# Mutating an antibody interface against a RuvABC regulatory subunit

The starting design was an antibody Fv that sat on its target mainly through the heavy chain, with CDR-H2 against a hydrophobic patch. The target was the regulatory subunit of the bacterial RuvABC resolvasome, possibly just one domain of it.

Target sequence: MIGRLQGILLEKQPPEILLNVQGVGYELLLPMTSFYDLPEIGQETTLFTHLVVREDAHLLFGFAQKTDRTLFRELIKTNGVWA

Starting design: VH: QVQLVQSGAEVKKPGSSVKVSCKASGGTFLDDAISWVRQAPGQGLEYLGYILPIIDAVNYNEKFKGRVTITADKSTSTAYMELSSLRSEDTAVYYCARSKGFETPRRTGFDVWGQGTMVTVSS VL: DVVMTQSPLSLPVTLGQPASISCRSSQSLLDDNGINYLNWFQQRPGQSPRRLIYKASNRDSGVPDRFSGSGSGTDFTLKISRVEAEDVGVYYCMQTFGYVFTFGQGTKLEIK

Computed backbone of the complex, before any changes:
Amino acid sequence: MIGRLQGILLEKQPPEILLNVQGVGYELLLPMTSFYDLPEIGQETTLFTHLVVREDAHLLFGFAQKTDRTLFRELIKTNGVWA
Amino acid sequence: QVQLVQSGAEVKKPGSSVKVSCKASGGTFLDDAISWVRQAPGQGLEYLGYILPIIDAVNYNEKFKGRVTITADKSTSTAYMELSSLRSEDTAVYYCARSKGFETPRRTGFDVWGQGTMVTVSS
Amino acid sequence: DVVMTQSPLSLPVTLGQPASISCRSSQSLLDDNGINYLNWFQQRPGQSPRRLIYKASNRDSGVPDRFSGSGSGTDFTLKISRVEAEDVGVYYCMQTFGYVFTFGQGTKLEIK
């Protein structure tokens, strides 16, 4: 489970980012409210994360605020989306 | 058995805005991505953007920078596309389309399309 | 943006004969896992588009097996082994590899 990443922001192409964590590039999907909180490319940032693993997809969601990730986790429990 | 049903045709004046709705049924709306594509009369297809309703993540075609807003209402399983500052060249049929799963439309493209909404922009 | 070029733009075909539509991209659509982000759609007259092929060669559910997709990288082909009257319409390729998705210009298939 990947719960938090801290690294250098390499690319910003809404809703996607590329975050370099000590040589590992993580691709993340962010809600626009978190996306607008990102620093400029080349700066360090910290994101609270949630990994969804599917048979043919691995999706890493990123949130600027831990409370936004909590809301997301409650939403997916309520709808049965997360398995 | 997913269906996408769009709002009815619109006639607008230049400079105004239009908001087209796309209601999903027969599937799990929060599990999917909704994309918007338009087709001017007698022309090809043009991508506008997509939304991931689960987190309100949005991609926009930069050609429409600042004029297109895509939103979703999770409680009604409805996506919206609003185009502002309308011009005559925005006259087109506007389609919504679905991609199954949490993944962006990138991996699967669009597997279900709405019936289209004709937007006519004229003086 | 990735430019998608279809040929031919007009394709008159005799019923029962094969048809072939080419789609070329300005950059490779192949990722590191061997997946080509290329889709084919059919738009019959007066209808919404319908997906035929995804990931270059995977036929969508309910699409007749006379439709097949092939190619990799920058060059892709949609083939119809035996054209039927219901196949009349416009065919589009679309790439989803780039940040912004783009379509080819369309190929109008008609019975001569």

All structures and binding changes were predicted computationally, and none was confirmed by measurement. HC and LC mark the antibody's heavy and light chains, each numbered sequentially.

In CDR-H2, HC I55 lay among target L29, L30, P31, F61, F63 and F72, while HC I54 leaned on helical target residues F72, L75 and I76. Around them, HC D56 and N59 hydrogen-bonded to the target backbone, and salt bridges joined HC D31 to target R54 and HC R106 to target E16. LC Y99 rested on target Q13 and P14. Each round mutated the best design so far, the parent sequence.

## Round 1: HC Y50R

When HC Y50R was introduced, predicted binding was greatly weakened. The tyrosine had packed against target P15, and the mutant could not be placed reliably. Aromatic rings suit the face of a proline, and a flexible, charged arginine was probably a poor substitute.

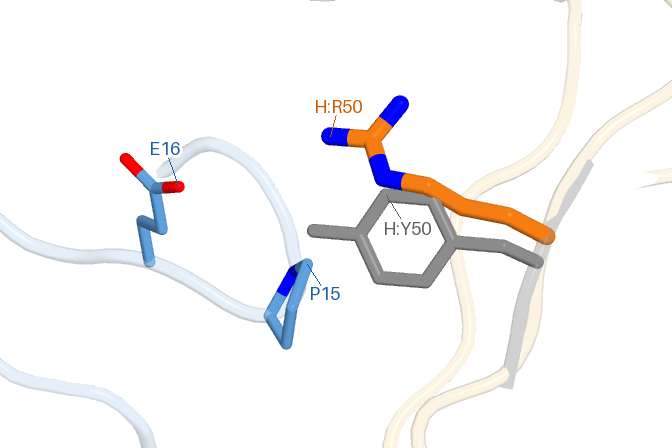
HC Y50R beside target P15 and E16, with the old side chain gray, the new one orange and target residues blue. In every panel, a dashed line is a polar contact in that particular model; a bond that most other predictions lack is treated as absent in the text.

## Round 2: HC I55Y and F102L

There was reason to expect that HC I55Y with F102L made binding much weaker. HC I55 had occupied the hydrophobic patch, and HC F102 had touched target R54, L59 and V81. No dependable pose emerged. Tyrosine may have crowded the patch, but the two mutations could not be separated.

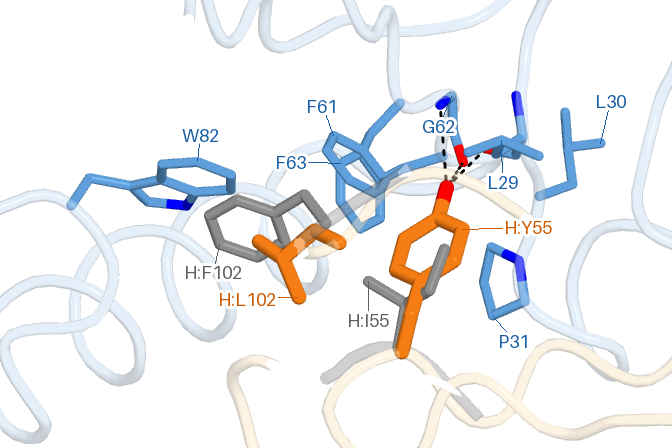
HC I55Y and F102L with target L29, L30, P31, F61, F63 and W82.

## Round 3: HC Y50T and I55L, LC Y99L

For HC Y50T and I55L with LC Y99L, the prediction was a large setback. Aromatic rings were removed from beside target P15 and P14, while leucine moved the branch point of the side chain in the patch. Any of these could have spoiled the fit, and the new contacts were uncertain.

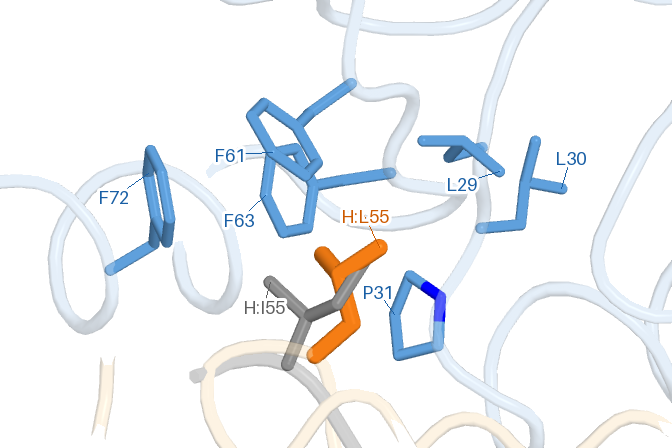
HC I55L laid onto the parent's pose, among target L29, L30, P31, F61, F63 and F72.

## Round 4: HC I55F

When HC I55F alone entered the parent sequence, predicted binding was weakened. Phenylalanine might have seemed a natural partner for target F61, F63 and F72, yet the complex had no convincing pose. Hydrophobicity was apparently not enough, and the site probably preferred isoleucine's size and shape.

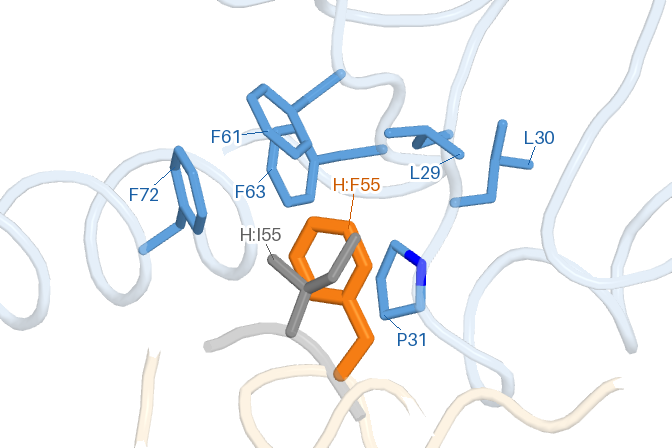
HC I55F among target L29, L30, P31, F61, F63 and F72.

## Round 5: HC I55T and R106H, LC Y99M

HC I55T and R106H with LC Y99M were expected to make binding much weaker. Threonine kept isoleucine's branching but brought a hydroxyl to a nonpolar site, and a short, mostly neutral histidine was unlikely to preserve the bridge to target E16. The geometry was unresolved, as was the methionine's effect near target Q13 and P14.

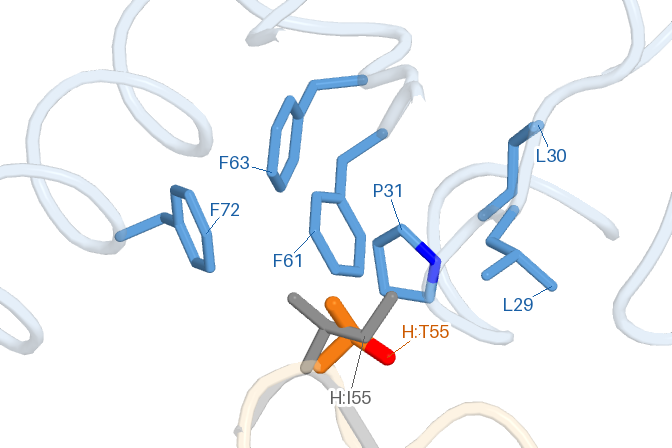
HC I55T overlaid on the parent's pose, with target L29, L30, P31, F61, F63 and F72.

## Round 6: HC A57V and N59F

The computed verdict on HC A57V with N59F was a large setback. The alanine had sat against target P15, and the asparagine had hydrogen-bonded to the backbone of target P14. Phenylalanine's side chain could not make that bond, and valine may have lacked room, though no trustworthy pose showed this.

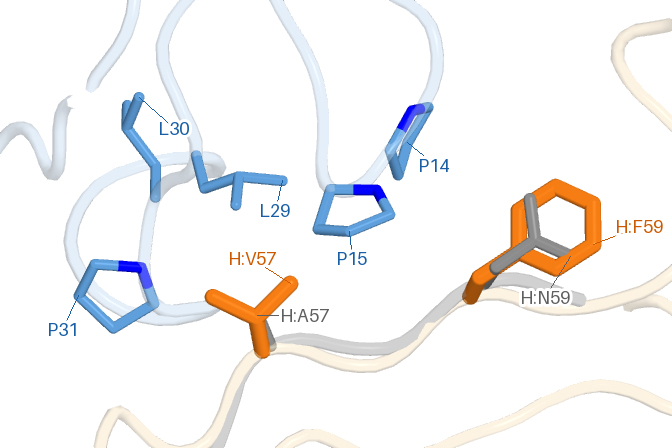
HC A57V and N59F laid onto the parent's pose, near target P14, P15, L29, L30 and P31.

## Round 7: HC Y50H, L52F and E103R

When HC Y50H, L52F and E103R were introduced, modelled binding was weakened. HC E103 had lain near the like-charged target D56, so arginine could in principle have helped. Any benefit may have been outweighed by disturbing HC Y50 on target P15 and HC L52 on target L29, but the mutant's placement was too uncertain to tell.

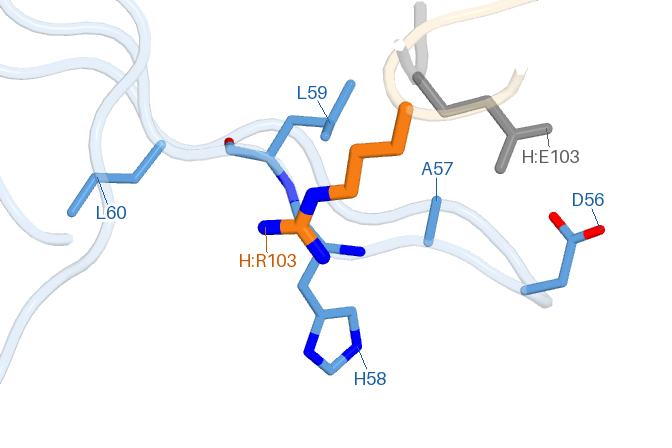
HC E103R superimposed on the parent's pose, beside target D56, A57, H58, L59 and L60.

## Round 8: HC I54Y, D56V and N59F

There was reason to expect that HC I54Y, D56V and N59F made binding far weaker. Tyrosine added bulk where isoleucine had met target F72, L75 and I76, and the asparagine that bonded to target P14 was again removed. HC D56 had bonded to target M32 backbone to backbone, so valine might have acted through loop shape. No reliable structure distinguished these possibilities.

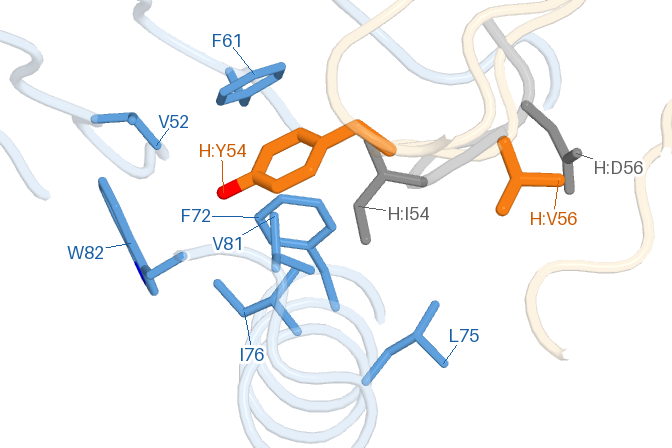
HC I54Y and D56V with target F61, F72, L75, I76, V81 and W82.

## Round 9: HC L52V, I55Y and V58W

For HC L52V, I55Y and V58W, the prediction was a severe setback. The mutations shortened the side chain on target L29, put tyrosine back in the patch and placed a large indole where valine had met target M32. Crowding was plausible, although the binding mode remained undefined.

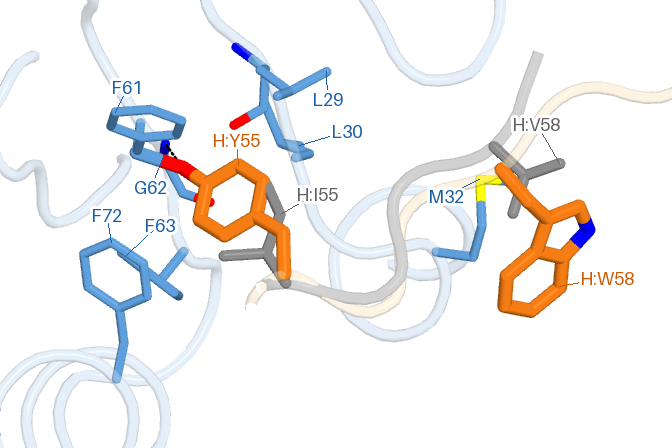
HC I55Y and V58W with target L29, L30, M32, F61, F63 and F72.

## Round 10: HC I55E

When HC I55E was introduced alone, predicted binding fell sharply. No credible pose was found, but burying a carboxylate among the target's leucines and phenylalanines would mean stripping its water without supplying a countercharge. That could explain why glutamate fared even worse than phenylalanine.

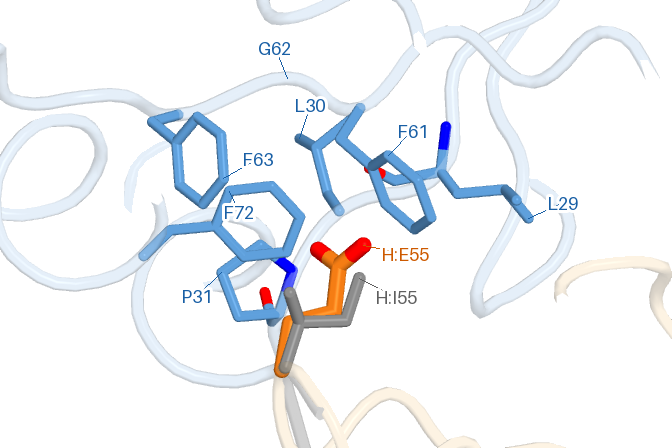
HC I55E among target L29, L30, P31, F61, F63 and F72.

## Round 11: HC D56S and R106E, LC Y99N

HC D56S and R106E with LC Y99N were expected to make binding much weaker. The salt-bridge partner of target E16 became a like charge, and the ring on target Q13 and P14 disappeared. Serine could in principle have kept the backbone bond to target M32. Without a settled pose, repulsion was only a plausible contributor. The starting design remained the parent sequence.

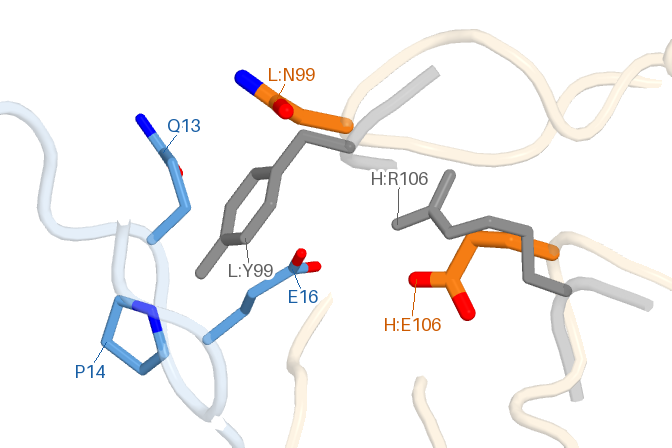
LC Y99N and HC R106E near target Q13, P14 and E16.

## Round 12: HC I54V and V58I

The computed verdict on HC I54V with V58I was a large improvement, and both were carried forward. The smaller HC V54 kept target F72, gave up L75 and I76, and picked up W82. HC I58 still lay against target M32, and HC L52 gained a contact with target F61. These modest aliphatic changes may have let CDR-H2 seat more snugly, but neither could be credited alone.

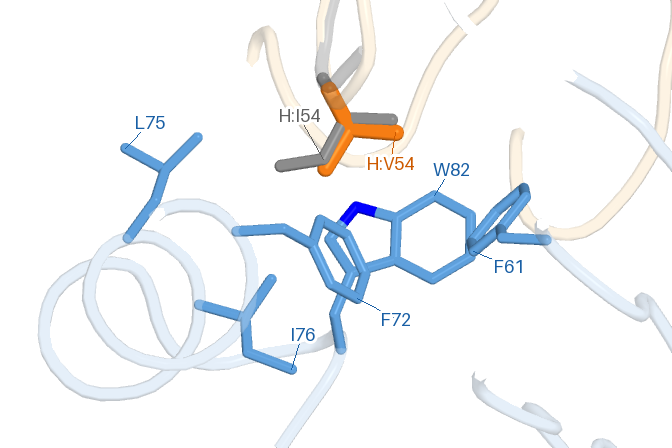
HC I54V with target F61, F72, L75, I76 and W82.

## Round 13: HC I55L, I58L and N59P

When HC I55L, I58L and N59P entered the new parent sequence, predicted binding was greatly weakened, and none was kept. The leucines reshaped the side chains facing the patch and target M32. Proline removed the hydrogen-bonding partner of target P14 and may have strained the antibody backbone, though no firm pose was available.

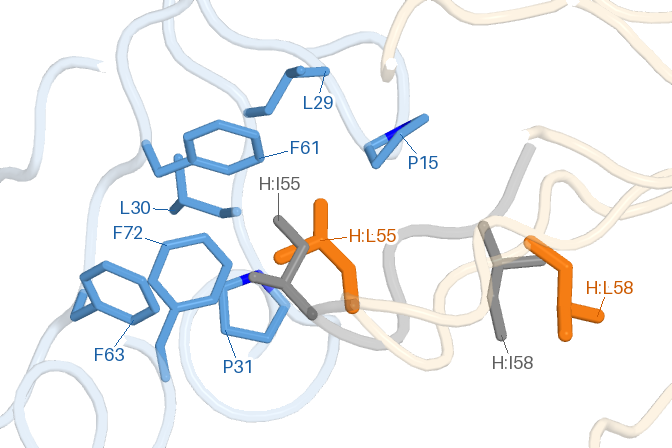
HC I55L and I58L with target P15, L29, L30, P31, F61, F63 and F72.

## Round 14: HC A57G

There was reason to expect that HC A57G made binding stronger, and it joined the parent sequence. Alanine had packed against target P15, whereas glycine only grazed target P15, L30, P31 and M32, so the direct contacts did not explain the gain.

Nearby, HC Y50 gained a hydrogen bond to target E16, HC V54 reached target F61, and HC L52 traded target F61 for L29, while HC F102 lost target V81. Removing the methyl group may have let the loop settle, consistent with the poor result for the variant carrying valine here.

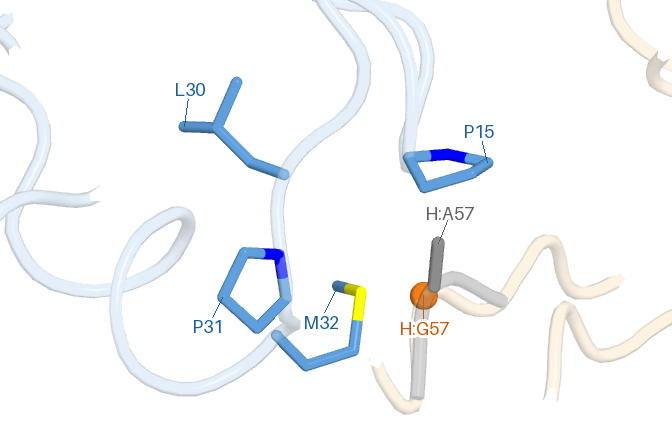
HC A57G beside target P15, L30, P31 and M32.

## Round 15: HC D31Q and F102G, LC Y99M

For HC D31Q and F102G with LC Y99M, the prediction was an improvement, and all three were kept. HC Q31 gave up the salt bridge to target R54, retained V81 and added W82. HC F102 had by then been lying on target L59 and W82, whereas glycine merely brushed target D56 through L59. LC M99 kept target Q13 and recovered P14, and HC L30 gained target V81.

Removing the phenyl ring may have opened target W82 to CDR-H1, though no mutation was isolated. LC Y99M had also appeared in round 5, so a losing combination did not condemn each member.

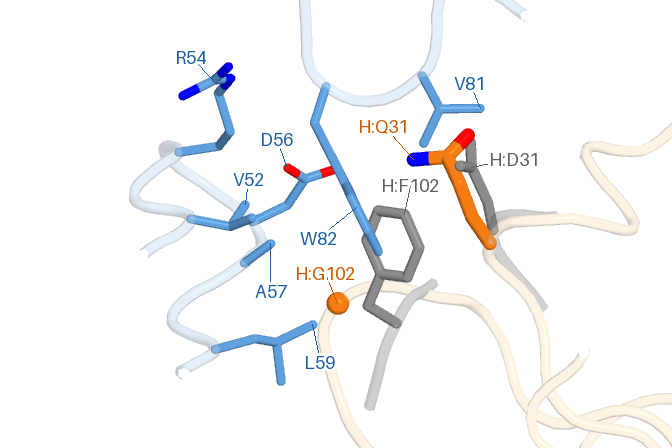
HC F102G and D31Q with target R54, D56, A57, L59, V81 and W82.

## What the target wanted from a binder

The best design came from round 15 and carried HC D31Q, I54V, A57G, V58I and F102G with LC Y99M. Its interface was modelled with confidence, and its predicted binding was far better than the starting design's.

Final design: VH: QVQLVQSGAEVKKPGSSVKVSCKASGGTFLQDAISWVRQAPGQGLEYLGYILPVIDGINYNEKFKGRVTITADKSTSTAYMELSSLRSEDTAVYYCARSKGGETPRRTGFDVWGQGTMVTVSS VL: DVVMTQSPLSLPVTLGQPASISCRSSQSLLDDNGINYLNWFQQRPGQSPRRLIYKASNRDSGVPDRFSGSGSGTDFTLKISRVEAEDVGVYYCMQTFGMVFTFGQGTKLEIK

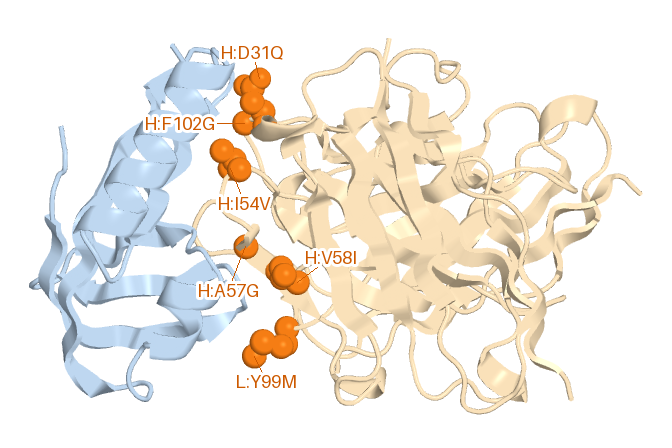
The final complex, with the target pale blue, the binder pale orange and side chains that differ from the start as orange spheres.

The predictions favored a compact, aliphatic CDR-H2 on the patch around target L29, F61, F63 and F72. Isoleucine at HC 55 was its center, supported by leucine at HC 52, valine at HC 54, glycine at HC 57 and isoleucine at HC 58.

Around that core, the favored designs kept HC Y50 on target P15, the hydrogen bonds from HC D56 and N59 to the backbone of target M32 and P14, and the positive HC R106 opposite target E16. Most of these were changed only in combinations, so their individual importance was less certain. The rim was more forgiving, accepting glutamine at HC 31, glycine at HC 102 and methionine at LC 99 together.

The predictions argued against a negative charge or an aromatic ring at HC 55, arginine at HC 50, and large new side chains along CDR-H2. They favored keeping the central isoleucine and adjusting its neighbors by about a methyl group each.